# Designing a minibinder against the mRNA interferase MazF

The target is MazF from an unclassified Candidatus Kentron, possibly one domain of the full protein: MPSMTTYNFGDVVLVGFPFTDLQTTKKRPAVVISRKTYQQNRPDVILMAVTSRIRQPLATGEAMLKDWQVAGLARPSVLKPLIATLEQRRIVKVMGRLSVADMADLDVLIQTILGNSPHE

The starting design is a minibinder of 75 residues: SFSEEAFERALRGGRRPEGAHPMDERVIAEILSLFREAARTGSEELLDRAVALFVREQPDVPRETARRVFRLLMQ

A model of the two together, with the target as the first chain:
Amino acid sequence: MPSMTTYNFGDVVLVGFPFTDLQTTKKRPAVVISRKTYQQNRPDVILMAVTSRIRQPLATGEAMLKDWQVAGLARPSVLKPLIATLEQRRIVKVMGRLSVADMADLDVLIQTILGNSPHE
Amino acid sequence: SFSEEAFERALRGGRRPEGAHPMDERVIAEILSLFREAARTGSEELLDRAVALFVREQPDVPRETARRVFRLLMQ
């Protein structure tokens, strides 16, 4: 039986951000954007950043989360086009999951940002 | 693996400011039933029907996008 932990696309997770200094690690929410099949034989996940520091108008590559409460977030939040690969052990906990509507917006956003989509 | 409770929560979404109406409970139940059967049988037709109902209720979501999201939720 496999005992590997995998995360779902659209899971909202709390992570220790890897670019802070070694003595202090700020924790922030992020959204899992890698597939389970990608994760099954790897120690890492691919994440997109979430922030509650909202500045309007939103920049290209940002999207407002419509259903932030369902996602387990404490404040209105925005997806940002900051994408990182992070070891799974850096995930502190799963906070929730995006609603279908927000997951759809995320899917569109990823296809807008990444240049290898066969449909764009 | 599929979790019906998690899917239903994702389907409903949260409270939104200003004028957003929650999806009709009958529509939610029908989408959930179709999705459950699609997940059990692998039926593309049942998945397509669930997606069509969702897009009818959430017309801002492109149909192809909704299909991709529903498939992701089945995993």

The site centres on a target helix that presents nonpolar Val100, Ala101, Met103 and Ala104, followed by acidic Asp107. Around it lie the target's Arg97 on a strand, Val70 on another helix, and Phe9, Lys66, Asp67 and Ser99 in loops.

Each candidate changes the best binder so far, called the parent. All structures and binding effects described here, however plausible, come from computation and have not been measured.

## Candidate 1

Changing phenylalanine 54 to tyrosine, in helix 3, is predicted to improve binding. Either ring rests against the target's Val100, and the added hydroxyl has no steady partner. Elsewhere, the binder's Leu72 gains a backbone hydrogen bond to target Arg97 and contact with target Met103, so the benefit may come from a small shift in seating. This candidate becomes the parent.

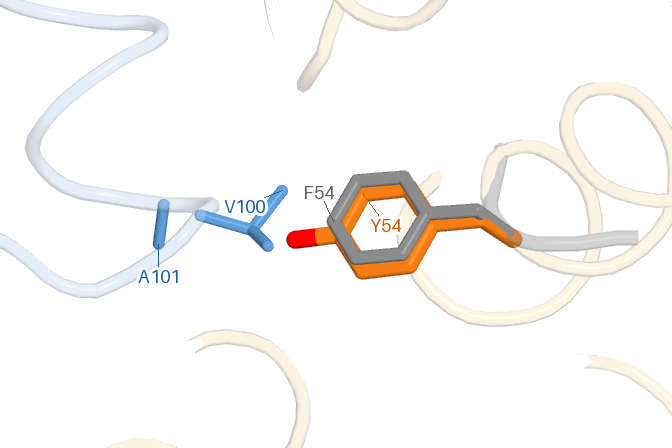
Phenylalanine 54 to tyrosine, with the old side chain gray, the new one orange, and target Val100 and Ala101 blue. These views use one predicted model apiece and draw its polar contacts as dashes; the discussion ignores those that don't recur across predictions.

## Candidate 2

With valine 61 to serine in a loop and glutamate 64 to histidine in helix 4, predicted binding is weaker. Val61 grazes the target's Ala104, whereas serine makes no lasting contact, and neither residue at position 64 engages the target. Losing a little nonpolar surface may matter, but the contacts explain little here. The parent stays.

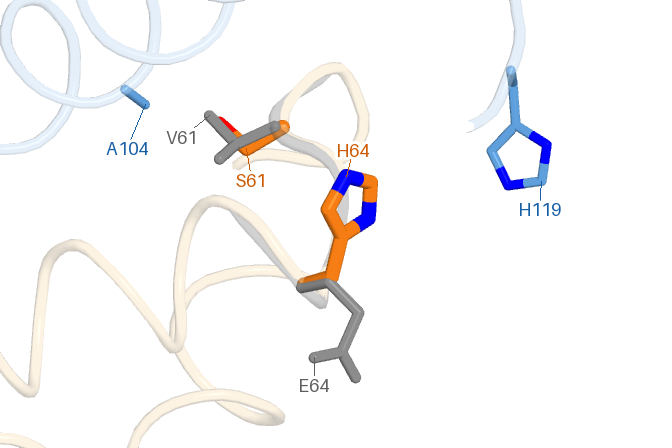
Valine 61 to serine and glutamate 64 to histidine, shown with target Ala104 and His119.

## Candidate 3

Alanine 10 to aspartate in helix 1, together with arginine 16 to tyrosine in the following loop, is predicted to impair binding severely. In the parent, Ala10 sits against target Ser99 and shares a backbone hydrogen bond with target Val100. The binder's Arg16 lies along target Lys66 and forms a salt bridge with target Asp67.

The candidate cannot be placed reliably on the target and is dropped. Adding a charge at a close contact and removing a salt bridge could each be costly.

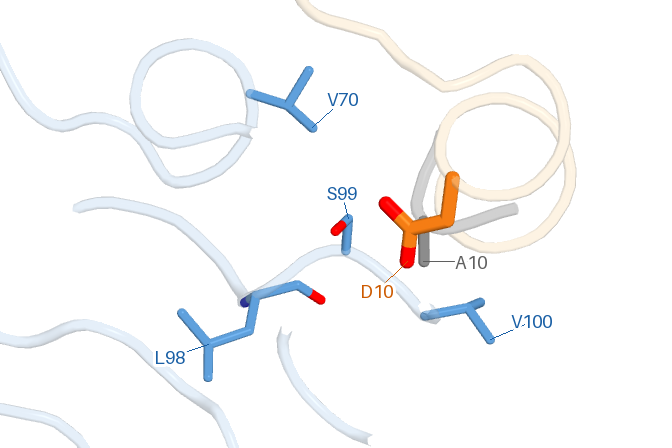
Alanine 10 to aspartate beside target Val70, Leu98, Ser99 and Val100.

## Candidate 4

Arginine 16 to leucine and tyrosine 54 to methionine make predicted binding much weaker. No dependable arrangement of the complex emerges, so any explanation rests on the parent. Leucine cannot pair with the charge of target Asp67, and methionine replaces a rigid ring at target Val100 with a flexible chain. Either could contribute, and neither is kept.

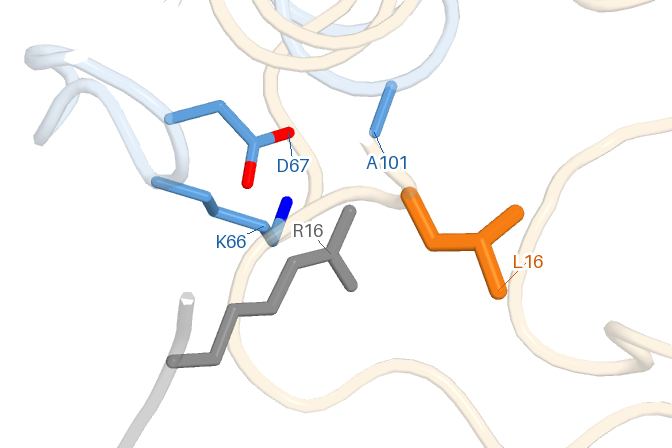
Arginine 16 to leucine, overlaid on the parent's pose, with target Lys66, Asp67 and Ala101.

## Candidate 5

On its own, alanine 10 to phenylalanine is predicted to impair binding greatly. The binder's placement becomes uncertain. In the parent, its backbone at this position comes within hydrogen-bonding distance of target Val100, which probably leaves room for a methyl group but not a ring. Alanine stays.

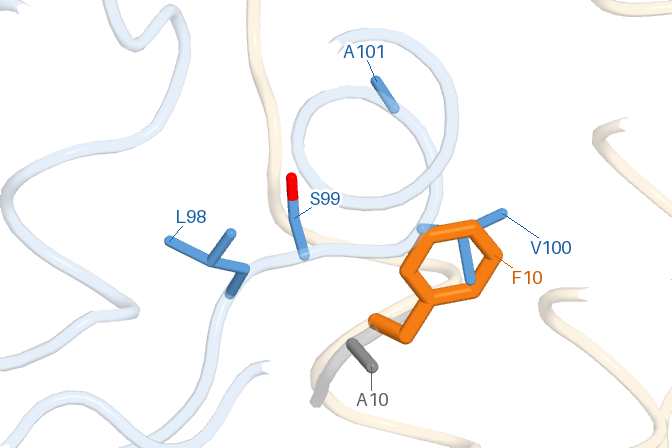
Alanine 10 to phenylalanine, overlaid on the parent's pose, with target Leu98, Ser99, Val100 and Ala101.

## Candidate 6

This candidate combines methionine 23 to isoleucine in a loop with leucine 73 to phenylalanine in helix 4, and predicted binding is stronger. Position 23 has no stable target contact before or after. Phe73 keeps leucine's contacts with target Arg97 and Met103 and also reaches target Val100. Broader nonpolar coverage is a plausible cause, although Ile23 could help indirectly. Both changes pass into the parent.

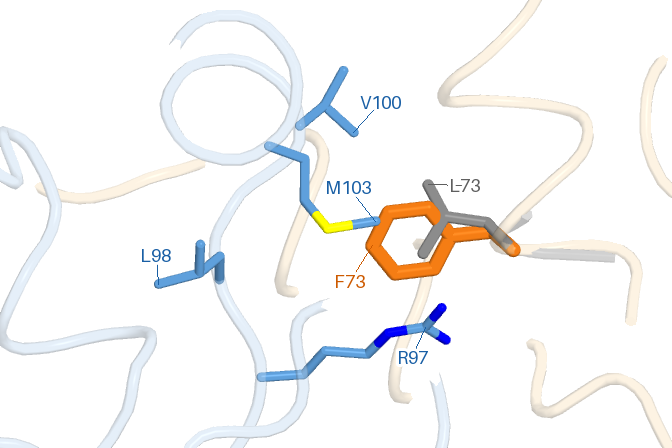
Leucine 73 to phenylalanine among target Arg97, Leu98, Val100 and Met103.

## Candidate 7

Arginine 68 to tyrosine and phenylalanine 73 to leucine, both in helix 4, leave predicted binding far weaker. The parent's Arg68 forms a salt bridge with target Asp107, which neutral tyrosine cannot reproduce. The candidate has no trustworthy bound structure, whereas earlier designs with Leu73 do dock. That casts suspicion on the loss of arginine, though it is not tested alone. The parent is retained.

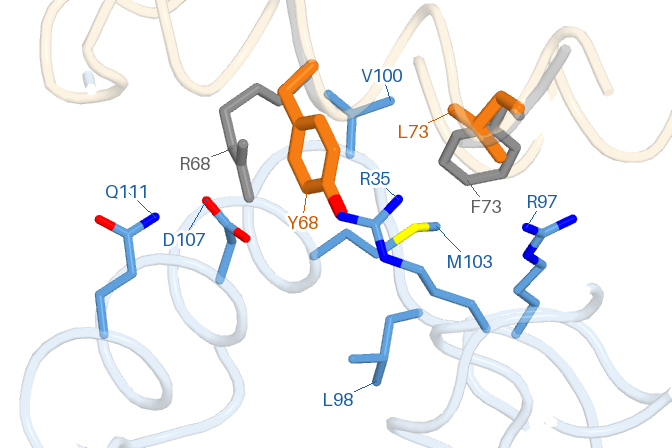
Arginine 68 to tyrosine and phenylalanine 73 to leucine, with target residues including Arg97, Met103 and Asp107.

## Candidate 8

Changing leucine 72 to methionine and phenylalanine 73 to methionine, late in helix 4, is predicted to impair binding. Met72 still meets target Phe9, but loses contact with target Met103 and the backbone hydrogen bond to target Arg97. Met73 no longer reaches target Val100, and the binder's Arg9 parts from target Val70. The flexible methionines may seat the helix less snugly. Both are discarded.

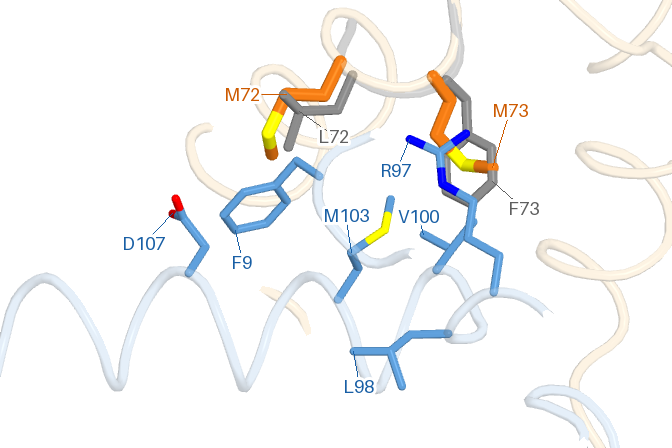
Leucine 72 to methionine and phenylalanine 73 to methionine near target Phe9, Arg97, Val100 and Met103.

## Candidate 9

After valine 69 to leucine and phenylalanine 73 to serine, predicted binding is much weaker. The parent's Val69, in helix 4, nestles among target Val100, Met103 and Ala104. A longer leucine may crowd that spot, while small, polar serine gives up the ring's nonpolar surface. The modelled complex is too uncertain to tell these effects apart, and the parent stands.

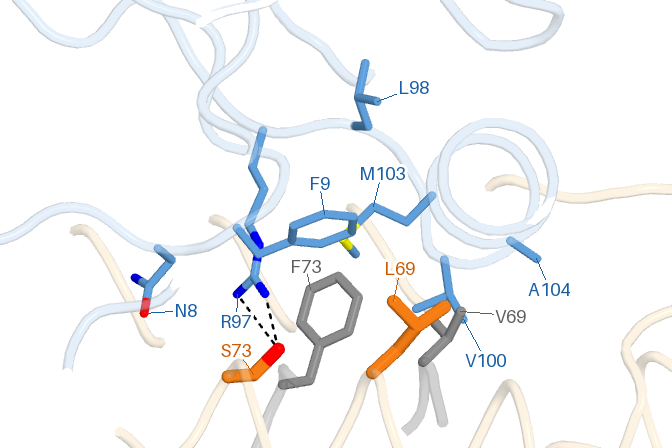
Valine 69 to leucine and phenylalanine 73 to serine, with target residues including Phe9, Val100, Met103 and Ala104.

## Candidate 10

Arginine 63 to leucine and threonine 65 to serine, early in helix 4, are predicted to improve binding. Neither residue at position 63 holds a target contact. Ser65 stays against target Ala104 and Asp107 and adds a hydrogen bond to that aspartate. The binder's Tyr54 now hydrogen bonds to the backbone of target Ala101, which binder Val61 also touches.

In exchange, binder Leu72 loses its links to target Arg97 and Met103, and binder Phe73 leaves target Val100. Removing threonine's methyl group may let the binder settle into better hydrogen-bonding geometry, but a role for Leu63 cannot be excluded. Both changes are carried forward.

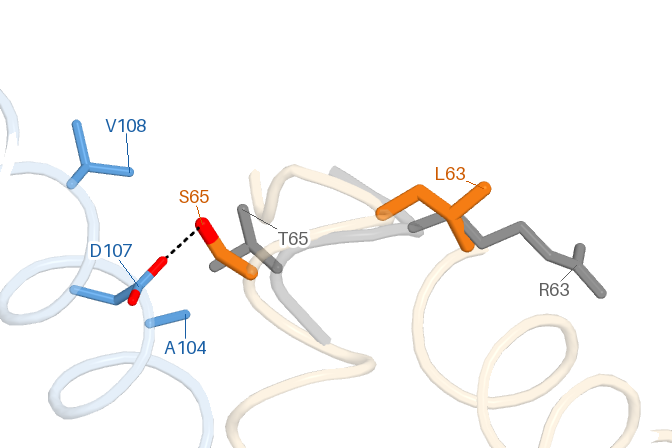
Arginine 63 to leucine and threonine 65 to serine, shown with target Ala104, Asp107 and Val108.

## Candidate 11

Pairing arginine 16 to phenylalanine with serine 65 to threonine makes predicted binding far weaker. Phe16 loses hold of target Lys66 and Asp67. Thr65 remains against the target helix but lacks the hydrogen bond to its Asp107, and the binder's Tyr54 and Val61 both let go of target Ala101. Losing polar interactions on both flanks of the site probably explains the drop. The parent is unchanged.

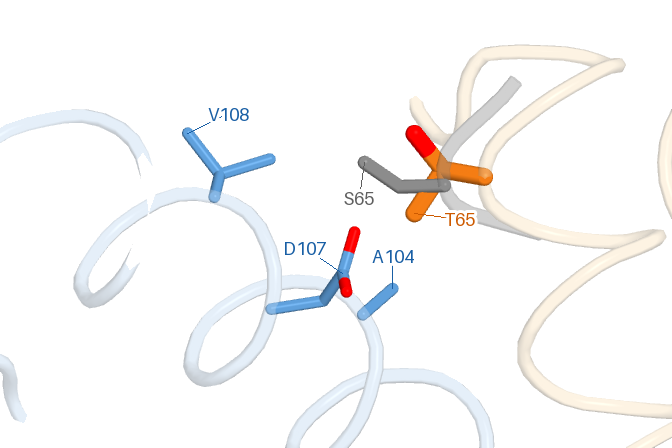
Serine 65 to threonine beside target Ala104, Asp107 and Val108.

## Candidate 12

Phenylalanine 73 to isoleucine leaves predicted binding about the same. Isoleucine keeps the contact with target Met103 and gives up the one with target Arg97. In this parent, then, an aromatic ring seems dispensable if another suitably shaped nonpolar side chain takes its place. With no clear gain, Phe73 stays.

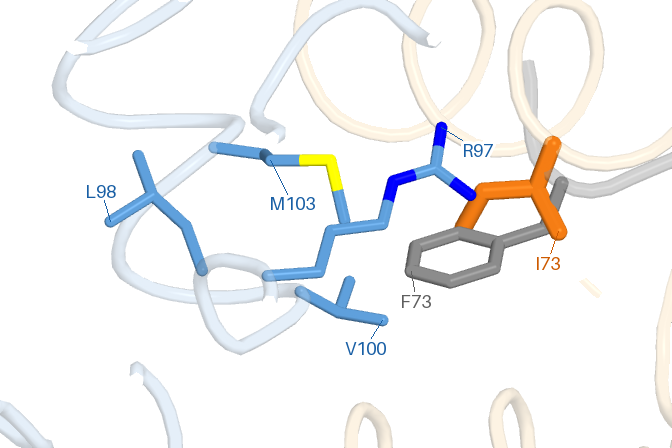
Phenylalanine 73 to isoleucine among target Arg97, Leu98, Val100 and Met103.

## Candidate 13

Alanine 10 to aspartate, this time alone, is predicted to impair binding sharply. Asp10 preserves the contact with target Ser99 and the backbone hydrogen bond to target Val100, and even reaches target Met103. The likely cost is stripping water from a carboxylate beside nonpolar groups, with no salt bridge to compensate. An extra contact need not be a favorable one, and the change is dropped.

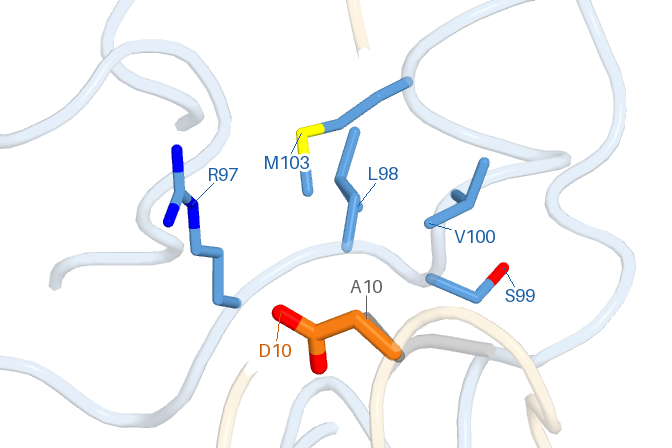
Alanine 10 to aspartate with target Arg97, Leu98, Ser99, Val100 and Met103.

## Candidate 14

With arginine 16 to tyrosine and valine 69 to methionine, predicted binding is much weaker. Tyr16 leans on target Lys66 and Trp68, but the salt bridge to target Asp67 is gone. Met69 keeps the target's Met103 and Ala104 and extends to its Phe9 and Asp107, while leaving its Val100. The new contacts apparently cannot make up for the lost charge pair, the lost compact fit, or both. Neither change is adopted.

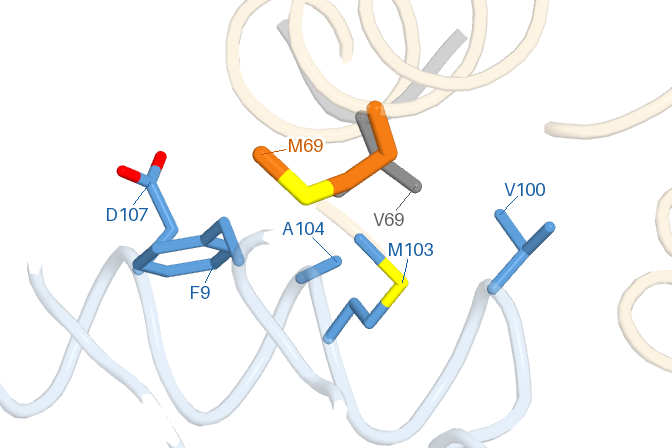
Valine 69 to methionine among target Phe9, Val100, Met103, Ala104 and Asp107.

## Candidate 15

Tyrosine 54 to histidine, with alanine 66 to glycine in helix 4, is predicted to impair binding greatly. The shorter His54 still touches target Val100 but makes no hydrogen bond to target Ala101. Gly66 loses alanine's faint contact with target Ala104 and may also loosen its own helix. New contacts from binder Phe7 to target Val100 and from binder Val61 to target Ala104 do not appear to compensate. The parent remains.

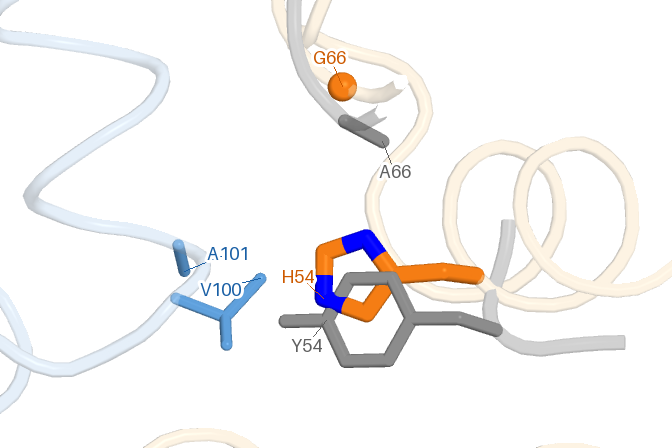
Tyrosine 54 to histidine and alanine 66 to glycine, with target Val100 and Ala101.

## Candidate 16

Alanine 10 to leucine and glycine 13 to valine, in the adjoining loop, give far weaker predicted binding. Leu10 adds contacts with target Val70 and Arg97, and Val13 presses on target Asp67, Val70 and Ser99, which glycine only brushes. Binder Phe7 gains contact with target Val100, but binder Phe70 loses it, and the backbone of binder Gly14 no longer hydrogen bonds to target Asp67. The added bulk probably displaces the loop. Both changes are rejected.

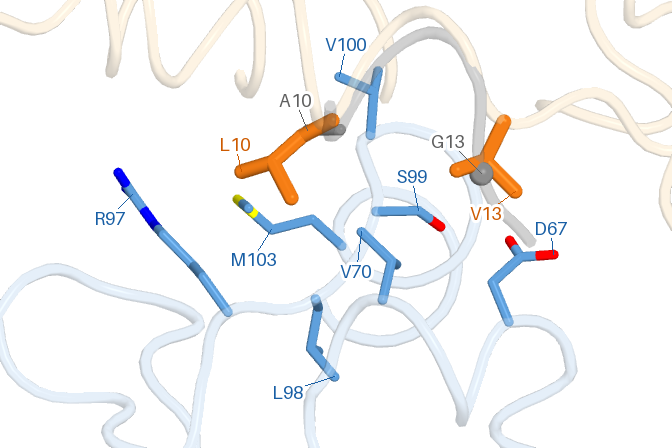
Alanine 10 to leucine and glycine 13 to valine, with target residues including Asp67, Val70, Arg97 and Ser99.

## Candidate 17

Arginine 16 to lysine and phenylalanine 73 to leucine are predicted to impair binding. Lys16 keeps the salt bridge to target Asp67 but no longer lies along target Lys66, and Leu73 touches target Met103 without reaching target Arg97. The loss is milder than in candidates with an uncharged residue 16. This suggests that the charge matters, although every one of them carries a second change. The parent is kept.

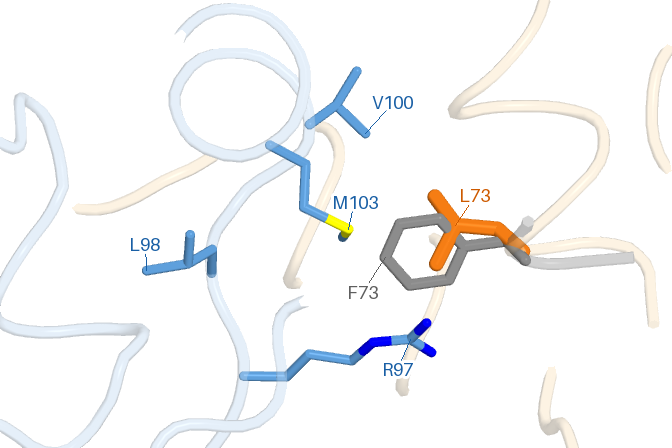
Phenylalanine 73 to leucine among target Arg97, Leu98, Val100 and Met103.

## The final design

Candidate 10 is the best overall, carrying Ile23, Tyr54, Leu63, Ser65 and Phe73. Its predicted binding is much stronger than the starting design's, and its interface is modelled with confidence.

Its sequence is: SFSEEAFERALRGGRRPEGAHPIDERVIAEILSLFREAARTGSEELLDRAVALYVREQPDVPLESARRVFRLFMQ

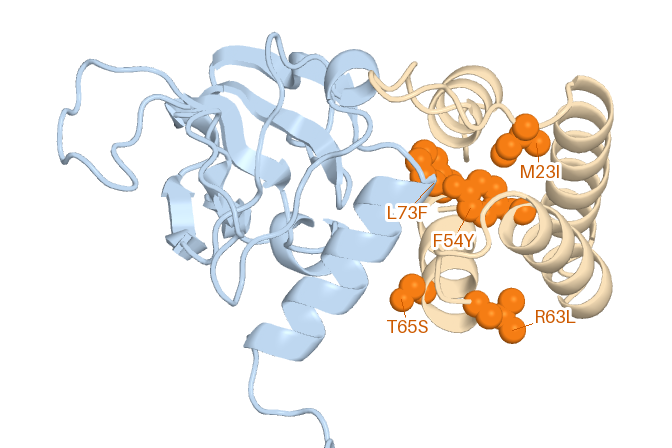
The final complex, with the target pale blue, the binder pale orange, and side chains that differ from the start as orange spheres.

## What this target wants from a binder

At the centre, the predictions favor a closely fitted nonpolar surface over the target's Val100, Met103 and Ala104. The binder supplies compact Val69, supported by Phe70 and Tyr54, whose hydroxyl can also reach the backbone of target Ala101. Binder Leu72 covers target Phe9, and position 73 suits a bulky nonpolar residue, with phenylalanine and isoleucine about equal.

On the flanks, the predictions favor partners for the target's aspartates. The binder's Arg16 and Gly14 backbone engage target Asp67, while its Arg68 and Ser65 engage target Asp107. Where the backbones meet, binder position 10 does best as small, uncharged alanine.

The clearest things to avoid are a large ring or a negative charge at position 10, since each alone sharply weakens predicted binding. Paired changes, which are harder to interpret, also argue against replacing Arg16 or Arg68, enlarging Gly13 or Val69, or swapping Tyr54 for histidine or methionine in the binder.